# Designing a minibinder against an SCP2 domain-containing protein

The target is an SCP2 domain-containing protein from a Candidatus Lokiarchaeota archaeon.

Target sequence: MSNEKPKKPKLKGFAAFIETIINSVKGKEEYKEAIRGEKTRVLLQNEENKWAALITLENGEITVEGIKTEPKENLSRKKLYWWGFWRFPTLQTMMGAGSWGTGKWLRKMAGGKVKGASQVAIIGKILALAAPPTKSGKDK

Starting binder sequence: SEALRRRLRRLARELLRRLEKIVVPEDEEDPDDRENSINFARQVRNIFPSQRGNPGKQIDFLSFLKNILKDH

This is the structural model for those sequences.
């Protein structure tokens, strides 16, 4: 009898989008440098979507899981053991966050939208490898 | 520049169609999950028209989509 690794559910919605981004950068030298020696676990919650993305970086590998946002306890640190958390209102907010200054990040932390900002930043730098260079100014 | 606008719209439609196939699985049986995935796909699709009048941002967005979809 063989009960190997359980079949991973196919990701959908926002979580599938995040996985697509990560897969697109895995071949880059900057990706290899960004994951070297890093260990983190970050929950990204897009408030417009009922599936959050739980991103685990460990042992040179990134995995993405979809987490139902309801009931709210599904997202708790006690249940998921995340080290970083970022809740944002829209996908456009997430895609524009690379231009945020320290003050805006601090406001999101104060409002409970960001926890473990250094952990979120690790994942954010990896996701940013998929973006073209921006010409817009930074929001401070 | 009307020709540029047409080319951007055509490219956007193609890239967004490809993305939708990834984020909305064809075999999703749970109706709540399917509706949620369709809603997300609509959110991505709406980014391009929201940037009307700013072709630089539209080009950046489509370049991003093209990059993340390169191996699909």
């Amino acid at each position: 009898m063989s009960n190997e690794k359980p079949k991973k559910p196919k990701l959908k919605g926002f979580a599938a989008f995040i996985e697509t981004i990560i897969n697109s950068v895995k071949g880059k030298e900057e990706y290899k440098e960004a994951i070297r020696g890093e260990k983190t676990r970050v929950l990204l919650q897009n408030e417009e979507n009922k599936w959050a993305a739980l991103i685990t970086l460990e042992n040179g590998e990134i995995t993405v899981e979809g987490i139902k946002t309801e009931p709210k306890e599904n997202l708790s640190r006690k249940k998921l053991y995340w080290w970083g958390f970022w809740r944002f209102p829209t996908l456009q907010t997430m895609m524009g966050a690379g231009s945020w200054g320290t003050g805006k990040w601090l406001r999101k932390m104060a409002g409970g939208k960001v926890k473990g900002a250094s952990q979120v930043a690790i994942i954010g730098k990896i996701l940013a490898l998929a973006a073209p260079p921006t010409k817009s100014g930074k929001d401070k | 520049s009307e020709a540029l606008r047409r080319r951007l719209r055509r490219l956007a439609r193609e890239l967004l169609r490809r993305l939708e196939k990834i984020v909305v699985p064809e075999d999703e049986e749970d109706p709540d999950d399917r509706e949620n995935s369709i809603n997300f796909a609509r959110q991505v699709r709406n980014i391009f028209p929201s940037q009307r009048g700013n072709p630089g941002k539209q080009i950046d967005f489509l370049s991003f989509l093209k990059n993340i979809l390169k191996d699909h």

Every structure and every effect on binding described here comes from computational prediction, and none has been measured.

## 1. Positions 33 and 64

What happens with glutamate in place of the binder's Asp33 and tyrosine in place of its Phe64? The variant shows a predicted loss against the starting design, which remains the current lead.

Asp33, in the binder's second helix, forms a salt bridge with the target's Lys12 and a hydrogen bond with Trp51. The longer glutamate keeps Trp51 but pairs with the target's Lys68 instead. Phe64, in the third helix, rests against the target's Phe17, Ile21, Met95 and Ala130. Tyrosine loses Phe17 and reaches Ala131 and Pro132, perhaps because its hydroxyl sits poorly among nonpolar groups. Either mutation could be responsible.

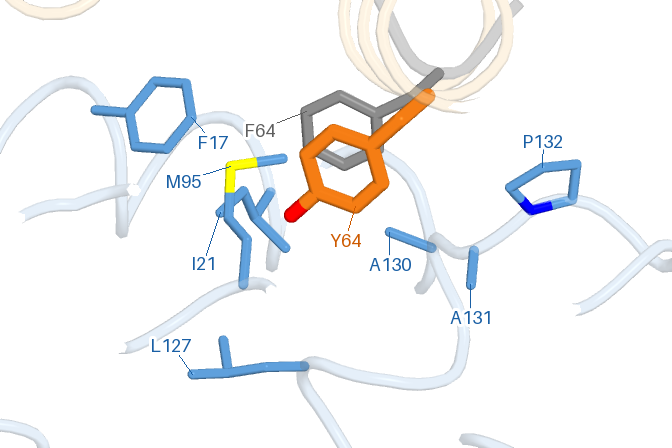
Tyrosine in place of Phe64, with the old side chain in gray, the new one in orange and target residues including Phe17, Ile21, Met95 and Ala130 in blue. Each close-up shows one of several predicted models, with close polar atoms joined by dashes; some don't hold up in repeat predictions, and the text doesn't count them.

## 2. Position 68

How does the binder fare with lysine in place of Ile68? The predicted loss is large.

Ile68, in the third helix, lies along the target helix that carries Phe17, Thr20, Ile21 and Ser24. With lysine there, the binder cannot be placed reliably on the target. A likely reason is that this largely nonpolar surface offers nothing to compensate for burying a charge.

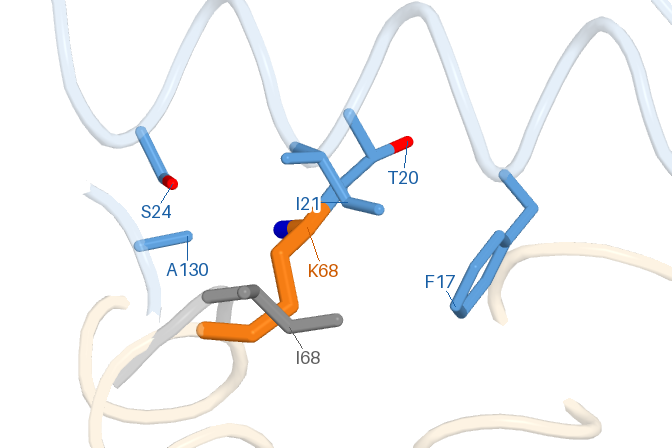
Lysine in place of Ile68, beside the target's Phe17, Thr20, Ile21 and Ser24.

## 3. Position 19

What does tyrosine in place of Leu19 do? It brings a large predicted loss.

Leu19 extends from the binder's first helix to meet the target's Phe17. The variant has no dependable bound structure, so the cause must be inferred. A rigid ring with a polar tip may not fit the space that leucine fills.

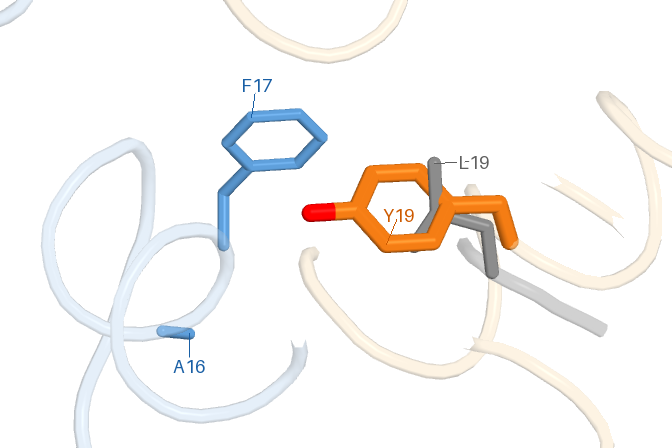
Tyrosine in place of Leu19, near the target's Ala16 and Phe17.

## 4. Position 22

And histidine in place of Ile22, also in the first helix? This variant registers a predicted loss.

Isoleucine only grazes the target's Leu11, Ala16 and Thr20, and histidine does the same, so the contacts do not explain the result. Possibly the more polar ring is a poorer neighbor for these residues.

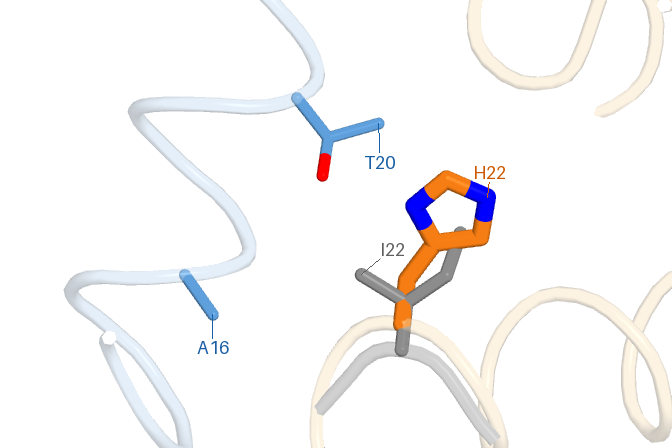
Histidine in place of Ile22, near the target's Ala16 and Thr20.

## 5. Positions 28 and 37

What follows from glutamine in place of Glu28 together with lysine in place of Ser37? The pair produces a large predicted loss.

Glu28, in the loop after the first helix, forms a salt bridge with the target's Lys12. Ser37, in the second helix, brushes Lys12 and Gly13. One mutation removes a negative charge beside that lysine and the other adds a positive one, so attraction may turn into repulsion. The variant's binding mode is uncertain, and the two effects cannot be separated.

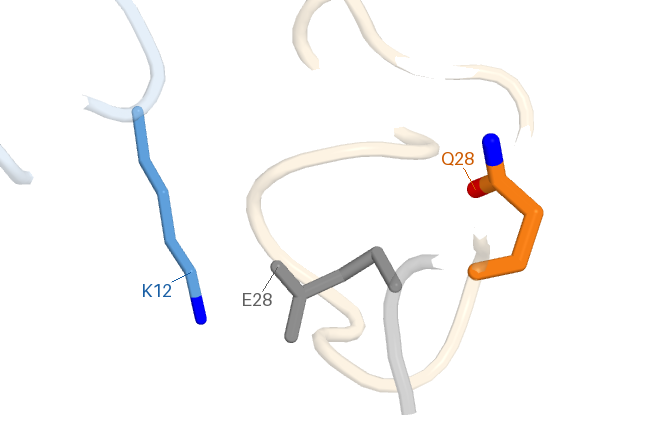
Glutamine in place of Glu28, beside the target's Lys12.

## 6. Positions 23 and 40

How do isoleucine in place of Val23 and tyrosine in place of Phe40 affect the binder? A large loss is predicted.

Val23, in the first helix, touches the target's Gly13 and Phe17 and makes a backbone-to-backbone hydrogen bond with Gly13. Phe40, in the second helix, nestles among the target's Gly13, Phe14, Phe17, Asn49 and Leu91. Both mutations add bulk near the same spot, and tyrosine also brings a hydroxyl into mostly nonpolar surroundings. No convincing complex emerges, and this variant alone cannot show which mutation matters.

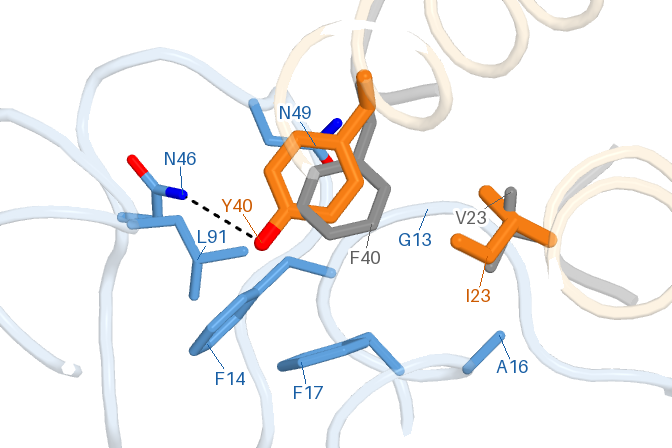
Tyrosine in place of Phe40 and isoleucine in place of Val23, among target residues including Gly13, Phe14, Phe17 and Leu91.

## 7. Positions 19 and 23

What about alanine in place of both Leu19 and Val23? The result is a large predicted loss.

Both original side chains help cover the target's Phe17, and the variant finds no reliable position on the target. Alanine can still make a backbone hydrogen bond, so the more plausible cause is missing nonpolar bulk at one or both positions.

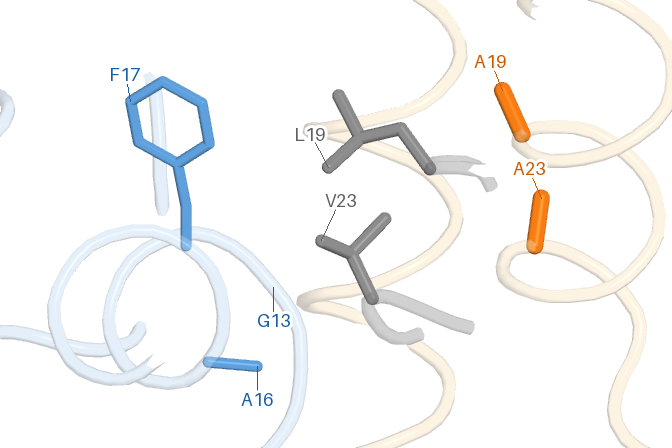
Alanine in place of Val23 and Leu19, with the variant laid onto the earlier design's pose near the target's Gly13, Ala16 and Phe17.

## 8. Positions 33 and 36

What comes of glutamine in place of Asp33 and tryptophan in place of Asn36? Together they give a large predicted loss.

Glutamine keeps the hydrogen bond to the target's Trp51, but being neutral it gives up the salt bridge to Lys12. Asn36, in the second helix, hydrogen-bonds to the target's Asn49 and the backbone of Lys50. Tryptophan lies against Glu48, Asn49 and Lys50 without those bonds. This polar loop seems to favor specific pairing over bulk, although the lost salt bridge could also account for the outcome.

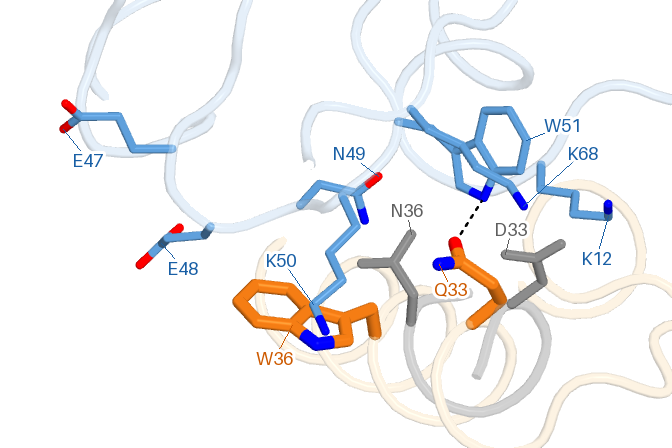
Tryptophan in place of Asn36 and glutamine in place of Asp33, near target residues including Lys12, Asn49, Lys50 and Trp51.

## 9. Position 32

What is the effect of glutamate in place of Asp32? It yields a predicted gain, and the variant becomes the current lead.

Neither residue makes a consistent contact with the target here, in the second helix. Elsewhere, the binder's Pro25 loses touch with the target's Lys10, and Asp33 loses its hydrogen bond to Trp51, so the contacts leave the gain unexplained. Glutamate generally suits a helix better than aspartate and carries its charge farther out, and either property might help.

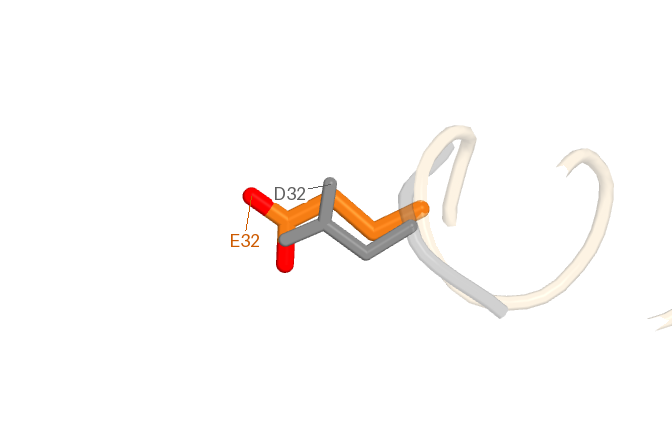
Glutamate in place of Asp32, with no target residue close enough to be drawn.

## 10. Position 61

With Glu32 carried forward, how does glutamate in place of Phe61 perform? The prediction is a large loss against the current lead.

Phe61, in the third helix, touches the target's Met95 in the starting design, but it has no steady target contact in the current lead, and neither does glutamate. The visible changes lie elsewhere: the binder's Val44 leaves the target's Leu91 and Ser50 loses its hydrogen bond to Gln92, while Asn67 and Lys70 pick up the target's Ser24. This shift suggests that the ring helps hold the binder's helices in position.

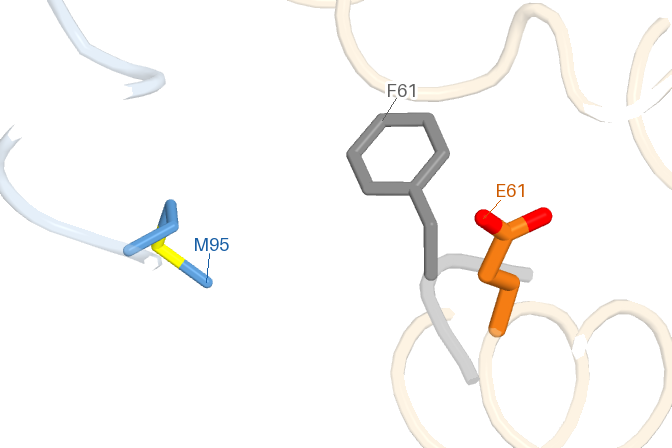
Glutamate in place of Phe61, near the target's Met95.

## 11. Positions 36 and 60

What happens with aspartate in place of Asn36 and tryptophan in place of Asp60? This variant earns a predicted gain and takes over as the current lead.

Aspartate is about the size of asparagine and keeps hydrogen bonds to the target's Asn49 and the backbone of Lys50. Its charge may also suit that lysine. Asp60, in the third helix, only skims the target's Pro132 and Thr134, whereas tryptophan spreads over Met95, Ala131 and Pro132 and hydrogen-bonds to the Pro132 backbone.

Nearby, the binder's Phe64 also reaches Pro132, Asp33 regains its bond to Trp51, and Gln43 trades a hydrogen bond to the Glu48 backbone for one to Asn49. The added nonpolar coverage is a plausible explanation, but neither mutation is tested alone.

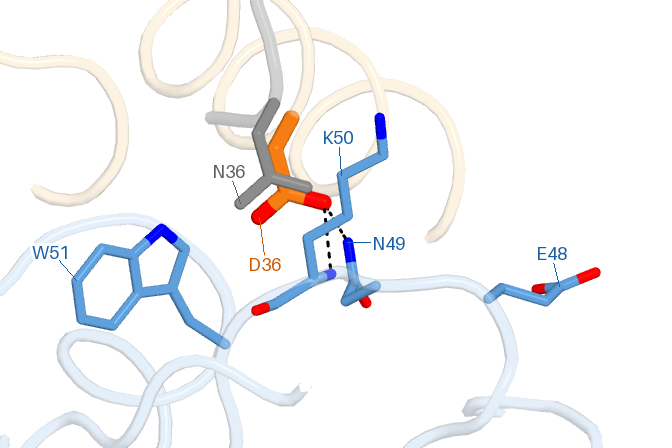
Aspartate in place of Asn36, beside the target's Glu48, Asn49, Lys50 and Trp51.

## 12. Position 23

On a binder now carrying Glu32, Asp36 and Trp60, what does isoleucine in place of Val23 do? The predicted outcome is essentially unchanged, so valine stays.

Isoleucine keeps the backbone hydrogen bond and the contact with the target's Gly13, though it loses Phe17. This tolerance points to tyrosine at position 40 as the likelier problem in variant 6, with the caution that the surrounding design differs.

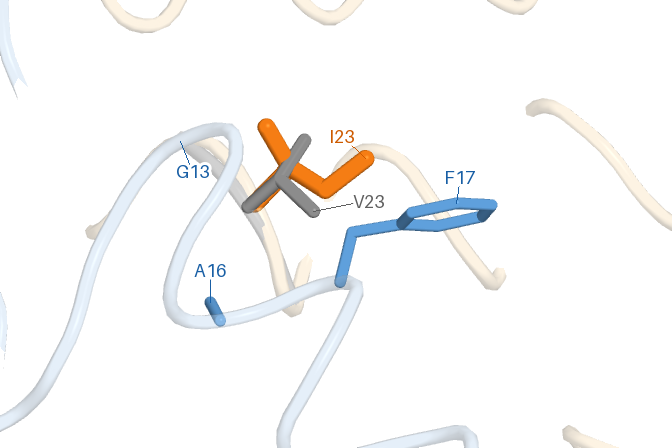
Isoleucine in place of Val23, near the target's Gly13, Ala16 and Phe17.

## 13. Positions 44 and 64

How does the current lead respond to proline in place of Val44 and leucine in place of Phe64? It suffers a large predicted loss.

Val44 meets the target's Leu91 from within the second helix, where proline would remove a backbone hydrogen bond and could cause a kink. Phe64 spans the target's Phe17, Ile21, Met95, Ala130 and Pro132, a patch that leucine may be too small to cover. The variant has no trustworthy bound arrangement, and either mutation might be the cause.

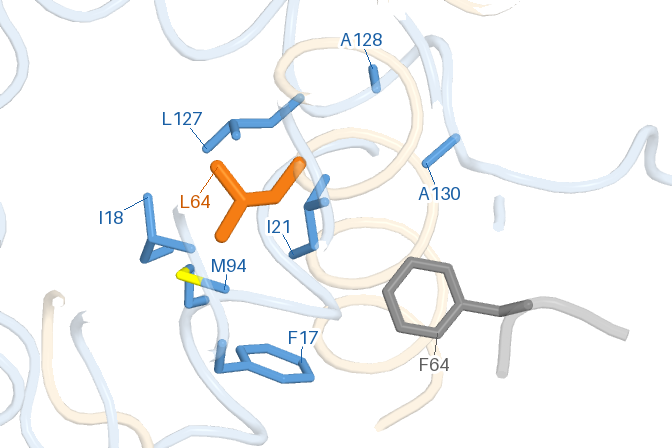
Leucine in place of Phe64, with the variant laid onto the earlier design's pose near target residues including Phe17, Ile21, Leu127 and Ala130.

## 14. Positions 67 and 68

What results from threonine in place of Asn67 and leucine in place of Ile68? Neither a gain nor a loss is predicted, and the current lead stands.

In the third helix, threonine swaps asparagine's hydrogen bond to the backbone of the target's Ala130 for a simple contact with that residue. Leucine keeps Phe17, Thr20 and Ile21 while losing Ser24. Set beside the lysine variant, this suggests that nonpolar character matters more at position 68 than exact shape.

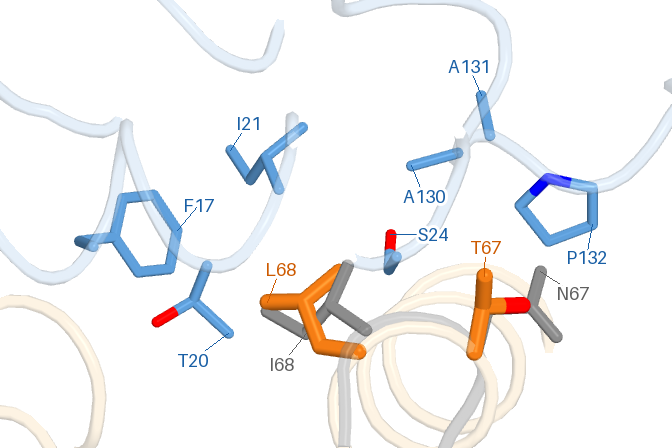
Leucine in place of Ile68 and threonine in place of Asn67, near target residues including Phe17, Thr20, Ile21 and Ala130.

## 15. Position 37

How about alanine in place of Ser37? The prediction stays about level, and serine is retained.

Both small residues make only glancing contact with the target's Lys12 and Gly13. The serine hydroxyl therefore appears dispensable.

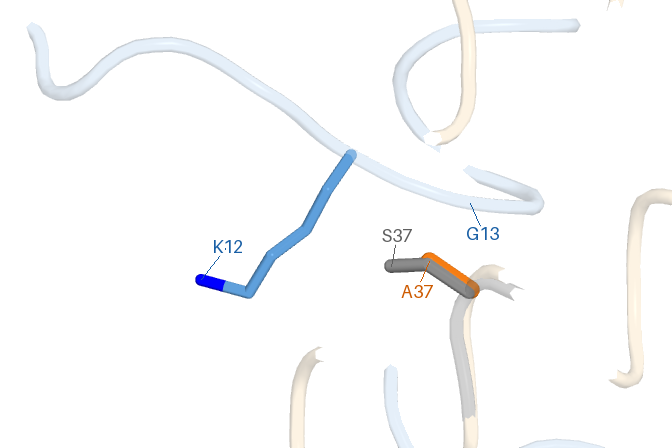
Alanine in place of Ser37, near the target's Lys12 and Gly13.

## 16. Position 67

What does aspartate in place of Asn67 do? It makes no appreciable predicted difference, so the current lead is kept.

Aspartate lacks the amide that can donate a hydrogen bond to the backbone of the target's Ala130, and it only brushes Ser24 and Pro132. As with threonine, losing that bond seems to cost little.

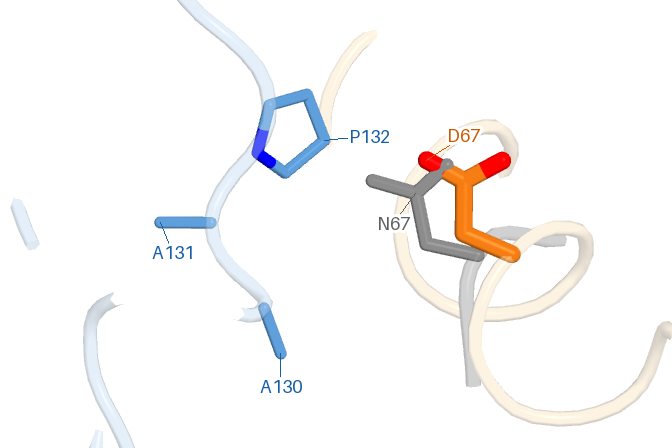
Aspartate in place of Asn67, near the target's Ala130, Ala131 and Pro132.

## The final design and what the target wants

The best design is variant 11, with glutamate in place of Asp32, aspartate in place of Asn36 and tryptophan in place of Asp60. It shows a large predicted gain over the start, and its interface is modelled with confidence. In this complex Glu32 forms a salt bridge with the target's Lys50, a contact not seen consistently when the mutation first appears.

Final binder sequence: SEALRRRLRRLARELLRRLEKIVVPEDEEDPEDREDSINFARQVRNIFPSQRGNPGKQIWFLSFLKNILKDH

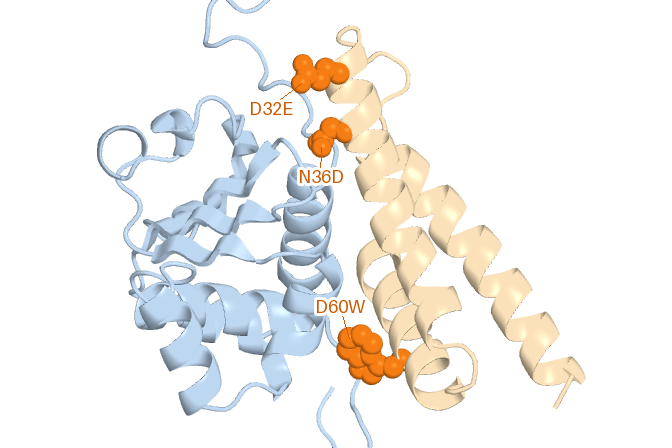
The whole final complex, with the target in pale blue, the binder in pale orange and the side chains that differ from the start as orange spheres.

The predictions favor close nonpolar coverage of the target's Phe17 and its neighbors. On the binder, that means leucine at 19, valine or isoleucine at 23, and isoleucine or leucine at 68. Phenylalanine is the safest choice at 40 and 64, although replacements there are tested only in pairs. Val44 and Ile47 cover the target's Leu91, and Ile22 and Phe61 are worth keeping despite little direct contact.

Around this core, the predictions favor acidic binder residues facing the target's lysines: Glu28 and Asp33 for Lys12, and Glu32 for Lys50. They also favor the combination of Asp36, hydrogen-bonding to the target's Asn49 loop, and Trp60, covering Met95 and Pro132. Binder position 37 accepts serine or alanine, and position 67 accepts several small polar residues.

The predictions argue against a charge at binder positions 61 or 68 and a polar ring at 19 or 22. On the less certain evidence of paired mutations, they also discourage tyrosine at 40 or 64, tryptophan at 36, proline in the second helix, shrinking the side chains around the target's Phe17, and weakening the negative charge around its Lys12.